# A minibinder for an HNH endonuclease

The starting design is a 70-residue minibinder, modelled against an HNH endonuclease from Alphaproteobacteria. Its third helix lies against a target helix, and its C-terminal strand pairs with a target strand.

Target sequence: MRDDFTQATAQRLAKRVGFRCSNPGCRKPTSGPGADGGTISLGVAAHITAASQGGPRFNEHLTTEGRRAGENGIWLCQQCSRLVDADDSAFDVADLIEWKTFAEAAAAVELRGYVVRKGRDFASLEAKMPELIGERRTDIHSEPLTREIIALYKYMIYNPGLIPFFCYYYEDHDELLAKLQIFENYGAIYDVRRNDVPRWNFSEDFAEYLLGQ

Starting binder: MLTTEEKRQKAIAALKRLLEKAEKKGDKKAARIARRSIEEIETKGLSGPEHEKIRDIAIARARGYDVKKR

Modelled complex:
Amino acid sequence: MRDDFTQATAQRLAKRVGFRCSNPGCRKPTSGPGADGGTISLGVAAHITAASQGGPRFNEHLTTEGRRAGENGIWLCQQCSRLVDADDSAFDVADLIEWKTFAEAAAAVELRGYVVRKGRDFASLEAKMPELIGERRTDIHSEPLTREIIALYKYMIYNPGLIPFFCYYYEDHDELLAKLQIFENYGAIYDVRRNDVPRWNFSEDFAEYLLGQ
Amino acid sequence: MLTTEEKRQKAIAALKRLLEKAEKKGDKKAARIARRSIEEIETKGLSGPEHEKIRDIAIARARGYDVKKR
């Protein structure tokens, strides 16, 4: 016998997280338009502790009412629901409560007019190009407000006026421009060329990444 | 309905739990986020909804999410 959620409880769980999967690693939308003006619903009100004895994370000390309560529910897409039930040693009750707390916080912040999205993967970028990032990490820690970078040959004489900058030298990095294009593709820098000298700014997200350890 | 002070204390309690978990995991970024958020709540005269906003932004950011004003 299963202690299933009512339709009302399941709908409330979905609404509280904006109909998105509560797994922070997923956040897939679970509802949308269907055929002929109808809707598609792809989410599940999953039990944090199992609905029946022998199920994942079952808590024999809960009442039937406790197992069916919205406090024991988390809104997930079908794939994440199957994952957490199949691998319950990797996903304990505390993990799912933290997922639910995150998903509700994200939805609440979006209601206040913020954009909430997965951060850019600068760690993967650093793993690909540790020397190039390491030089700029050292520089930005010494000059935390500087954002501008330029690419020069070491023999060039360049007078930037009053704007501080960091410099990459072509002689120090094979295929420097191609590497910087990869930085740009990751959103780490953006083009601000003002003359013939190639020039970028660190994005604020990347500056925070470099300064944040 | 919770008062402003009750919302303030609940936000601080949630952020302290976030901080404790971050410190146990060695997650320096999440810990810094939690500490800065607690300090902001403790030093500014904020409304109840503002306490909840700061808490929720910190929770999302601690999970590696960007939160930006539209």

On the binder's helix, Ile57 and Ile59 supply hydrophobic packing, while Asp56 and Arg63 form salt bridges with target Arg112 and Glu98, respectively. On its strand, Tyr65 nestles among target Pro24, Arg27, Phe102, Val116, Arg117 and Lys118. All structures and outcomes here are computed, with no experimental support. Each mutant alters the baseline, meaning the best binder so far.

1. What does K21L+K28L+I57S+Y65R do to the interaction? It is predicted to loosen it greatly. No reliable pose emerges. Losing the Tyr65 ring, Ile57's packing or the salt bridge from Lys21 to target Glu98 could each contribute.

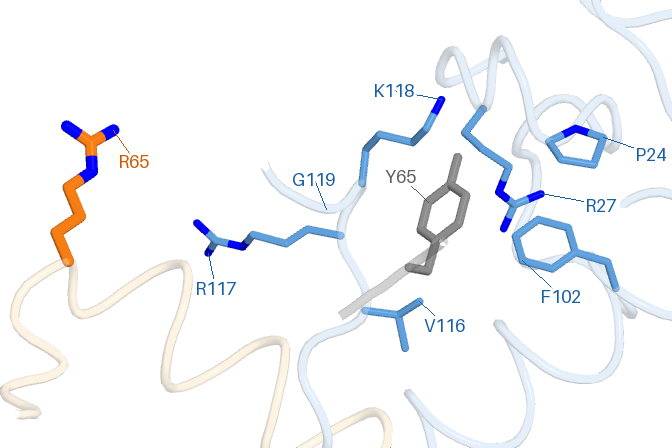
Y65R overlaid on the baseline pose near target Pro24, Arg27 and Phe102, with the old side chain gray, the new one orange and target residues blue. The close-ups each come from a single predicted structure, whose polar contacts are dashed; only those that persist from model to model count as bonds in the text.

2. What is the binding outcome of D66N? No meaningful shift is predicted, so the baseline stays. Asparagine removes a negative charge near target Asp205 and keeps the backbone hydrogen bond to target Arg117, suggesting that the repulsion costs little.

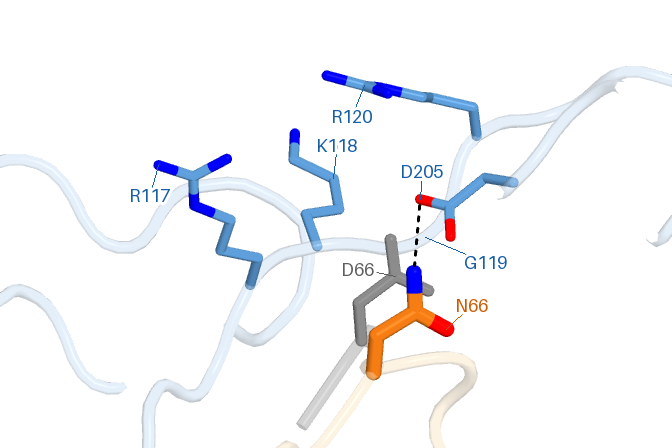
D66N beside target Arg117 and Asp205.

3. What would you expect K68T to do to binding strength? Probably nothing, by the prediction, and it is not kept. Threonine gives up the salt bridge to target Asp205 but retains the backbone hydrogen bond to target Val115. Binder Ala60 also comes into contact with target Phe102.

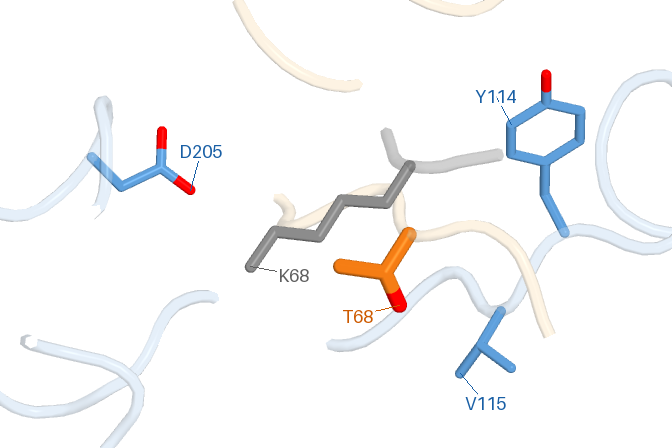
K68T beside target Val115 and Asp205.

4. Is K69P an improvement over the baseline? No, its predicted binding is on par, and it is set aside. Like lysine, proline rests against target Tyr114, so this contact apparently needs no charge.

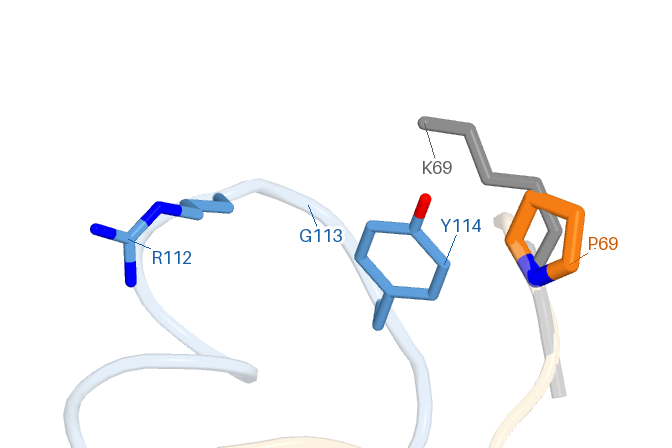
K69P beside target Gly113 and Tyr114.

5. Does D56G+R63K+Y65E+D66N improve, impair or maintain binding? It is expected to impair it severely, and the binder cannot be placed with confidence. D66N was harmless alone, so suspicion falls on the others: glycine may destabilize the helix, and glutamate puts a charge where an aromatic ring was packed.

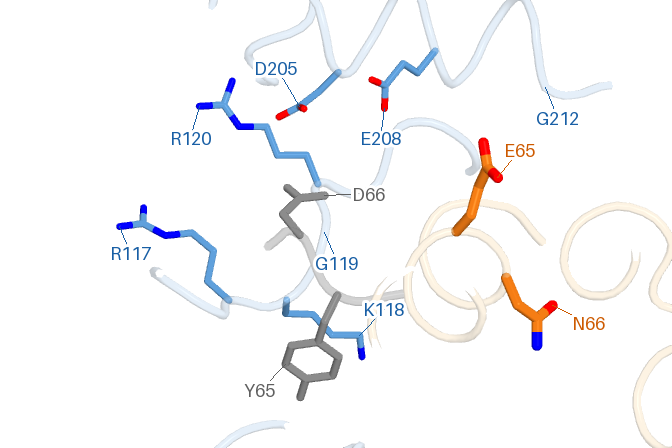
Y65E+D66N overlaid on the baseline pose near target Arg117, Lys118 and Asp205.

6. What does I59F+R63N+Y65E+K69Y do to the interaction? It loosens the modelled interaction drastically. Binder Ile59, Arg63 and Tyr65 all touched target Phe102, so that patch may be disrupted, but there is no dependable pose to check.

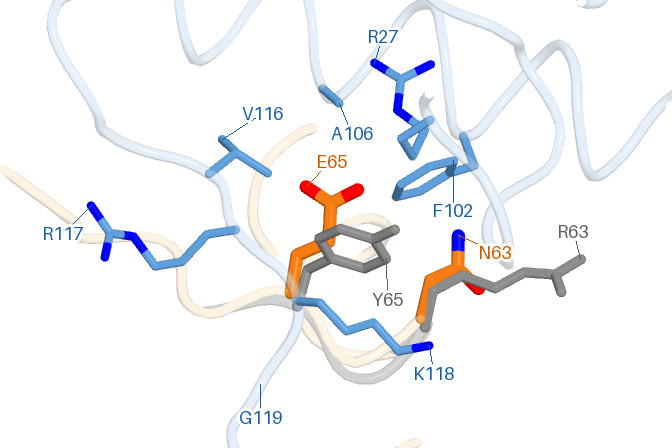
R63N+Y65E overlaid on the baseline pose near target Arg27, Phe102 and Val116.

7. What is the binding outcome of I59A+K69L? A large predicted reduction, with the pose left uncertain. Alanine probably cannot match Ile59's reach to target Thr101, Phe102 and Ala105. Position 69 tolerated proline, making I59A the likelier cause, though neither mutation is tested alone.

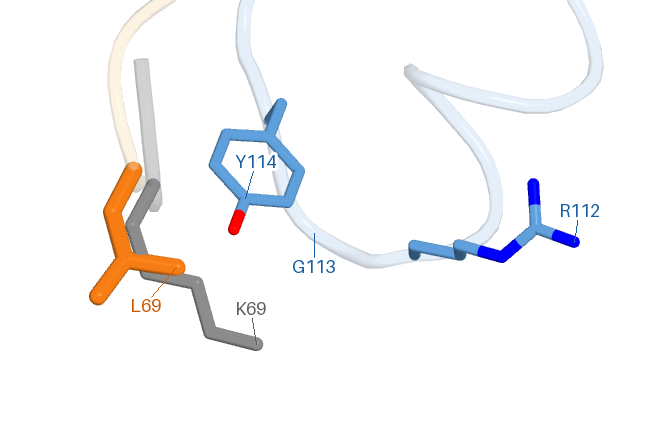
K69L beside target Arg112 and Tyr114.

8. What would you expect of D56P+I59M+R63K+K68E? Binding is predicted to weaken sharply, and no trustworthy pose results. Proline may distort the helix and cannot form Asp56's salt bridge, while Glu68 could repel target Asp205. The individual effects cannot be separated.

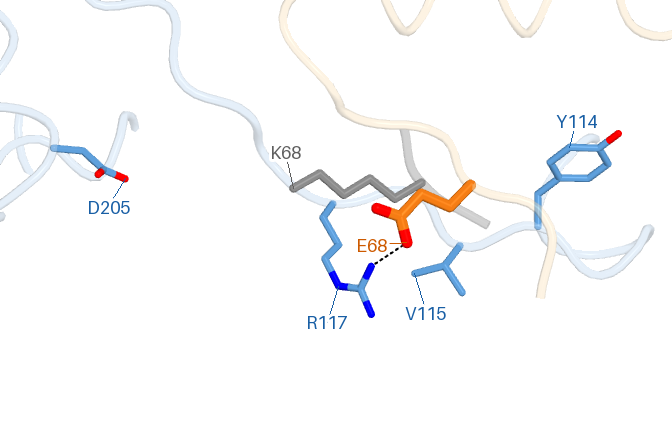
K68E beside target Val115, Arg117 and Asp205.

9. Is K21R an improvement over the baseline? Yes, predicted binding improves, and this mutant becomes the baseline. Lys21, on the binder's first helix, paired with target Glu98. Arginine keeps that contact and adds a salt bridge to target Asp95, plausibly because its broad guanidinium group can span acids a helical turn apart.

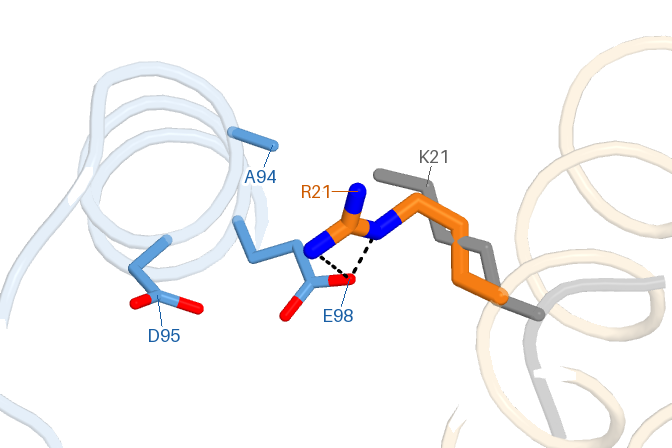
K21R beside target Ala94, Asp95 and Glu98.

10. Does D56F+I57Y improve, impair or maintain binding? The prediction is that it impairs it. Phe56 spreads over target Phe102, Ala105, Ala106, Val109 and Val116, but Tyr57 loses target Val109 and only grazes Tyr114. The pose shifts, bringing binder Arg17 to target Asp92 and Asp95. Salt bridges vanish from binder positions 52 and 56 to target Arg112, and from 21 and 25 to target Glu98. These losses seem to outweigh the gains.

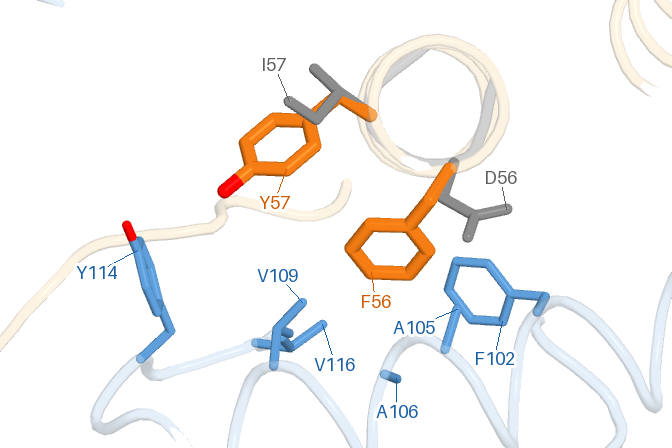
D56F+I57Y near target Phe102, Val109 and Tyr114, with the old binder overlaid on the new pose.

11. What does K69P do to the interaction now that Arg21 is present? Nothing notable; the computed interaction holds, and Lys69 stays. Proline again preserves the contact with target Tyr114.

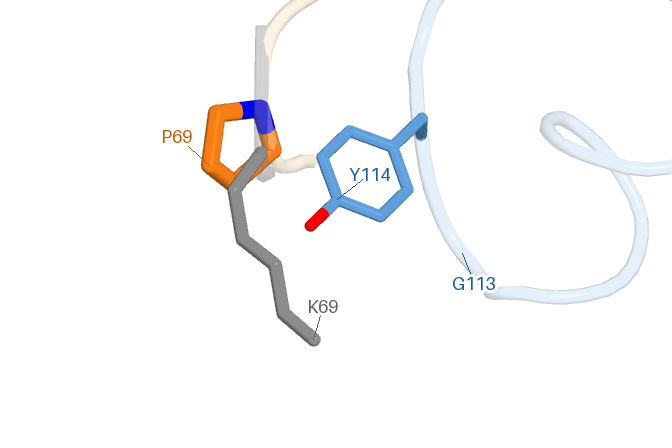
K69P near target Gly113 and Tyr114, with the old binder overlaid on the new pose.

12. What is the binding outcome of D56H+A60M+Y65F+R70N? A predicted reduction. Met60 reaches beyond alanine's contact with target Phe102 to Ala105, Ala106, Val109 and Val116, and Asn70 keeps arginine's contacts. However, His56 trades the salt bridge to target Arg112 for more packing, and Phe65 lacks the hydroxyl that bonded to the backbone of target Pro24. Binder Ile57 also loses its contacts, and Lys53 leaves target Arg112. Any of these losses could matter.

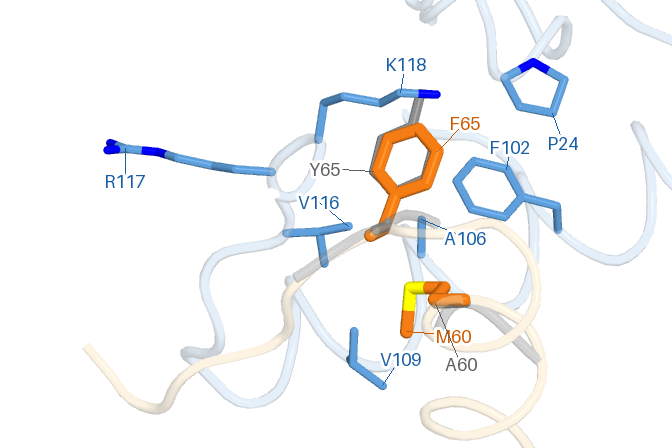
A60M+Y65F near target Pro24, Phe102 and Val116, with the old binder overlaid on the new pose.

13. What would you expect K68T to do on this baseline? Probably nothing; predicted binding is level, and Lys68 stays. Here lysine sits near the like charge of target Arg117. Threonine removes that pairing without evident benefit and keeps the backbone bond to target Val115.

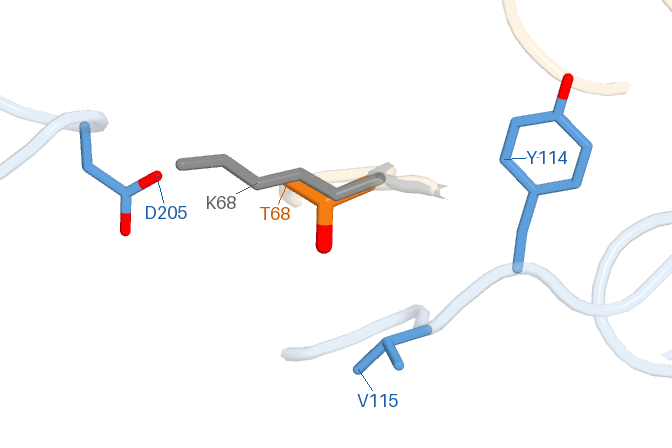
K68T near target Val115 and Asp205, with the old binder overlaid on the new pose.

14. Is R63Q+D66N an improvement over the baseline? Yes, modelled binding improves, and both mutations carry forward. Gln63 still lies against target Pro24 and Phe102 but loses the salt bridge to Glu98, while Asn66 keeps its backbone bond. The earlier neutrality of D66N points toward R63Q or the combination, but the contacts do not explain the gain.

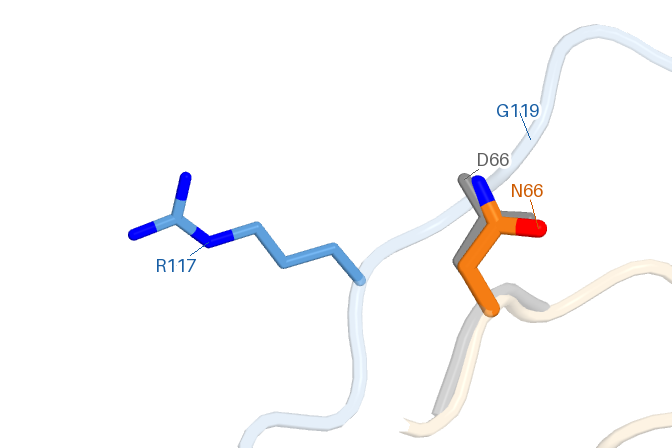
D66N beside target Arg117 and Gly119.

15. Does Y65W improve, impair or maintain binding? It is predicted to impair it, so Tyr65 stays. Tryptophan keeps tyrosine's contacts, including a hydrogen bond to the backbone of target Pro24, and also touches target Arg27. The contacts leave the decline unexplained; perhaps the larger ring fits less comfortably.

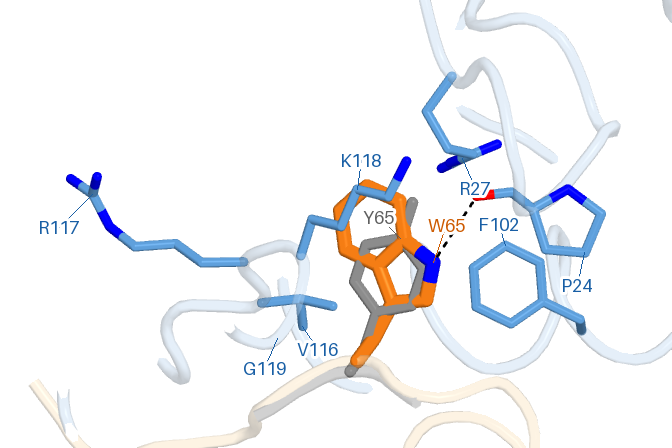
Y65W near target Pro24, Arg27 and Phe102, with the old binder overlaid on the new pose.

16. What does D27N+K29T+A60V+N66D do to the interaction? It tightens the predicted interaction, and the mutant becomes the baseline. Lys29 had no steady partner, whereas Thr29 touches and hydrogen-bonds to target Tyr209. Val60 exchanges alanine's contact with target Phe102 for the nonpolar Ala105, Ala106 and Val116, and binder Val67 gains target Val109. Position 27 still makes no lasting contact, and Asp66 returns near target Asp205. Thr29 and Val60 are plausible contributors, but neither is isolated.

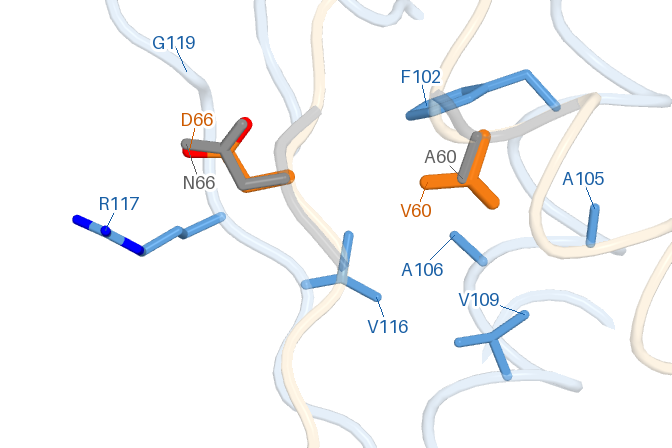
A60V+N66D near target Ala105, Ala106, Val116 and Arg117, with the old binder overlaid on the new pose.

The best design is K21R+D27N+K29T+A60V+R63Q. Its modelled interface is confident, and it is predicted to bind far better than the start.

Final binder: MLTTEEKRQKAIAALKRLLERAEKKGNKTAARIARRSIEEIETKGLSGPEHEKIRDIAIVRAQGYDVKKR

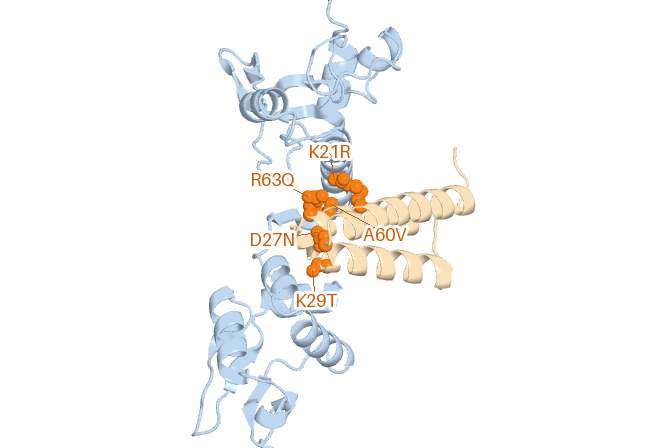
The final complex, with the target pale blue, the binder pale orange and side chains that differ from the start as orange spheres.

The predictions favor a binder with medium-sized aliphatic side chains, Ile57, Ile59 and Val60, over the target surface around Phe102, Ala105 and Val109. They favor tyrosine at binder position 65 and a strand whose backbone pairs with target Val115 and Arg117. Around this core, the preferred design places Arg21 by target Asp95 and Glu98, Asp56 by target Arg112, Gln63 against target Pro24 and Phe102, and Thr29 at target Tyr209. Charge appears dispensable at binder positions 66, 68 and 69. The predictions argue against replacing Tyr65, Asp56, Ile57 or Ile59, although the evidence for the last three comes only from combined mutations. They also caution against adding bulk merely to touch more of the target.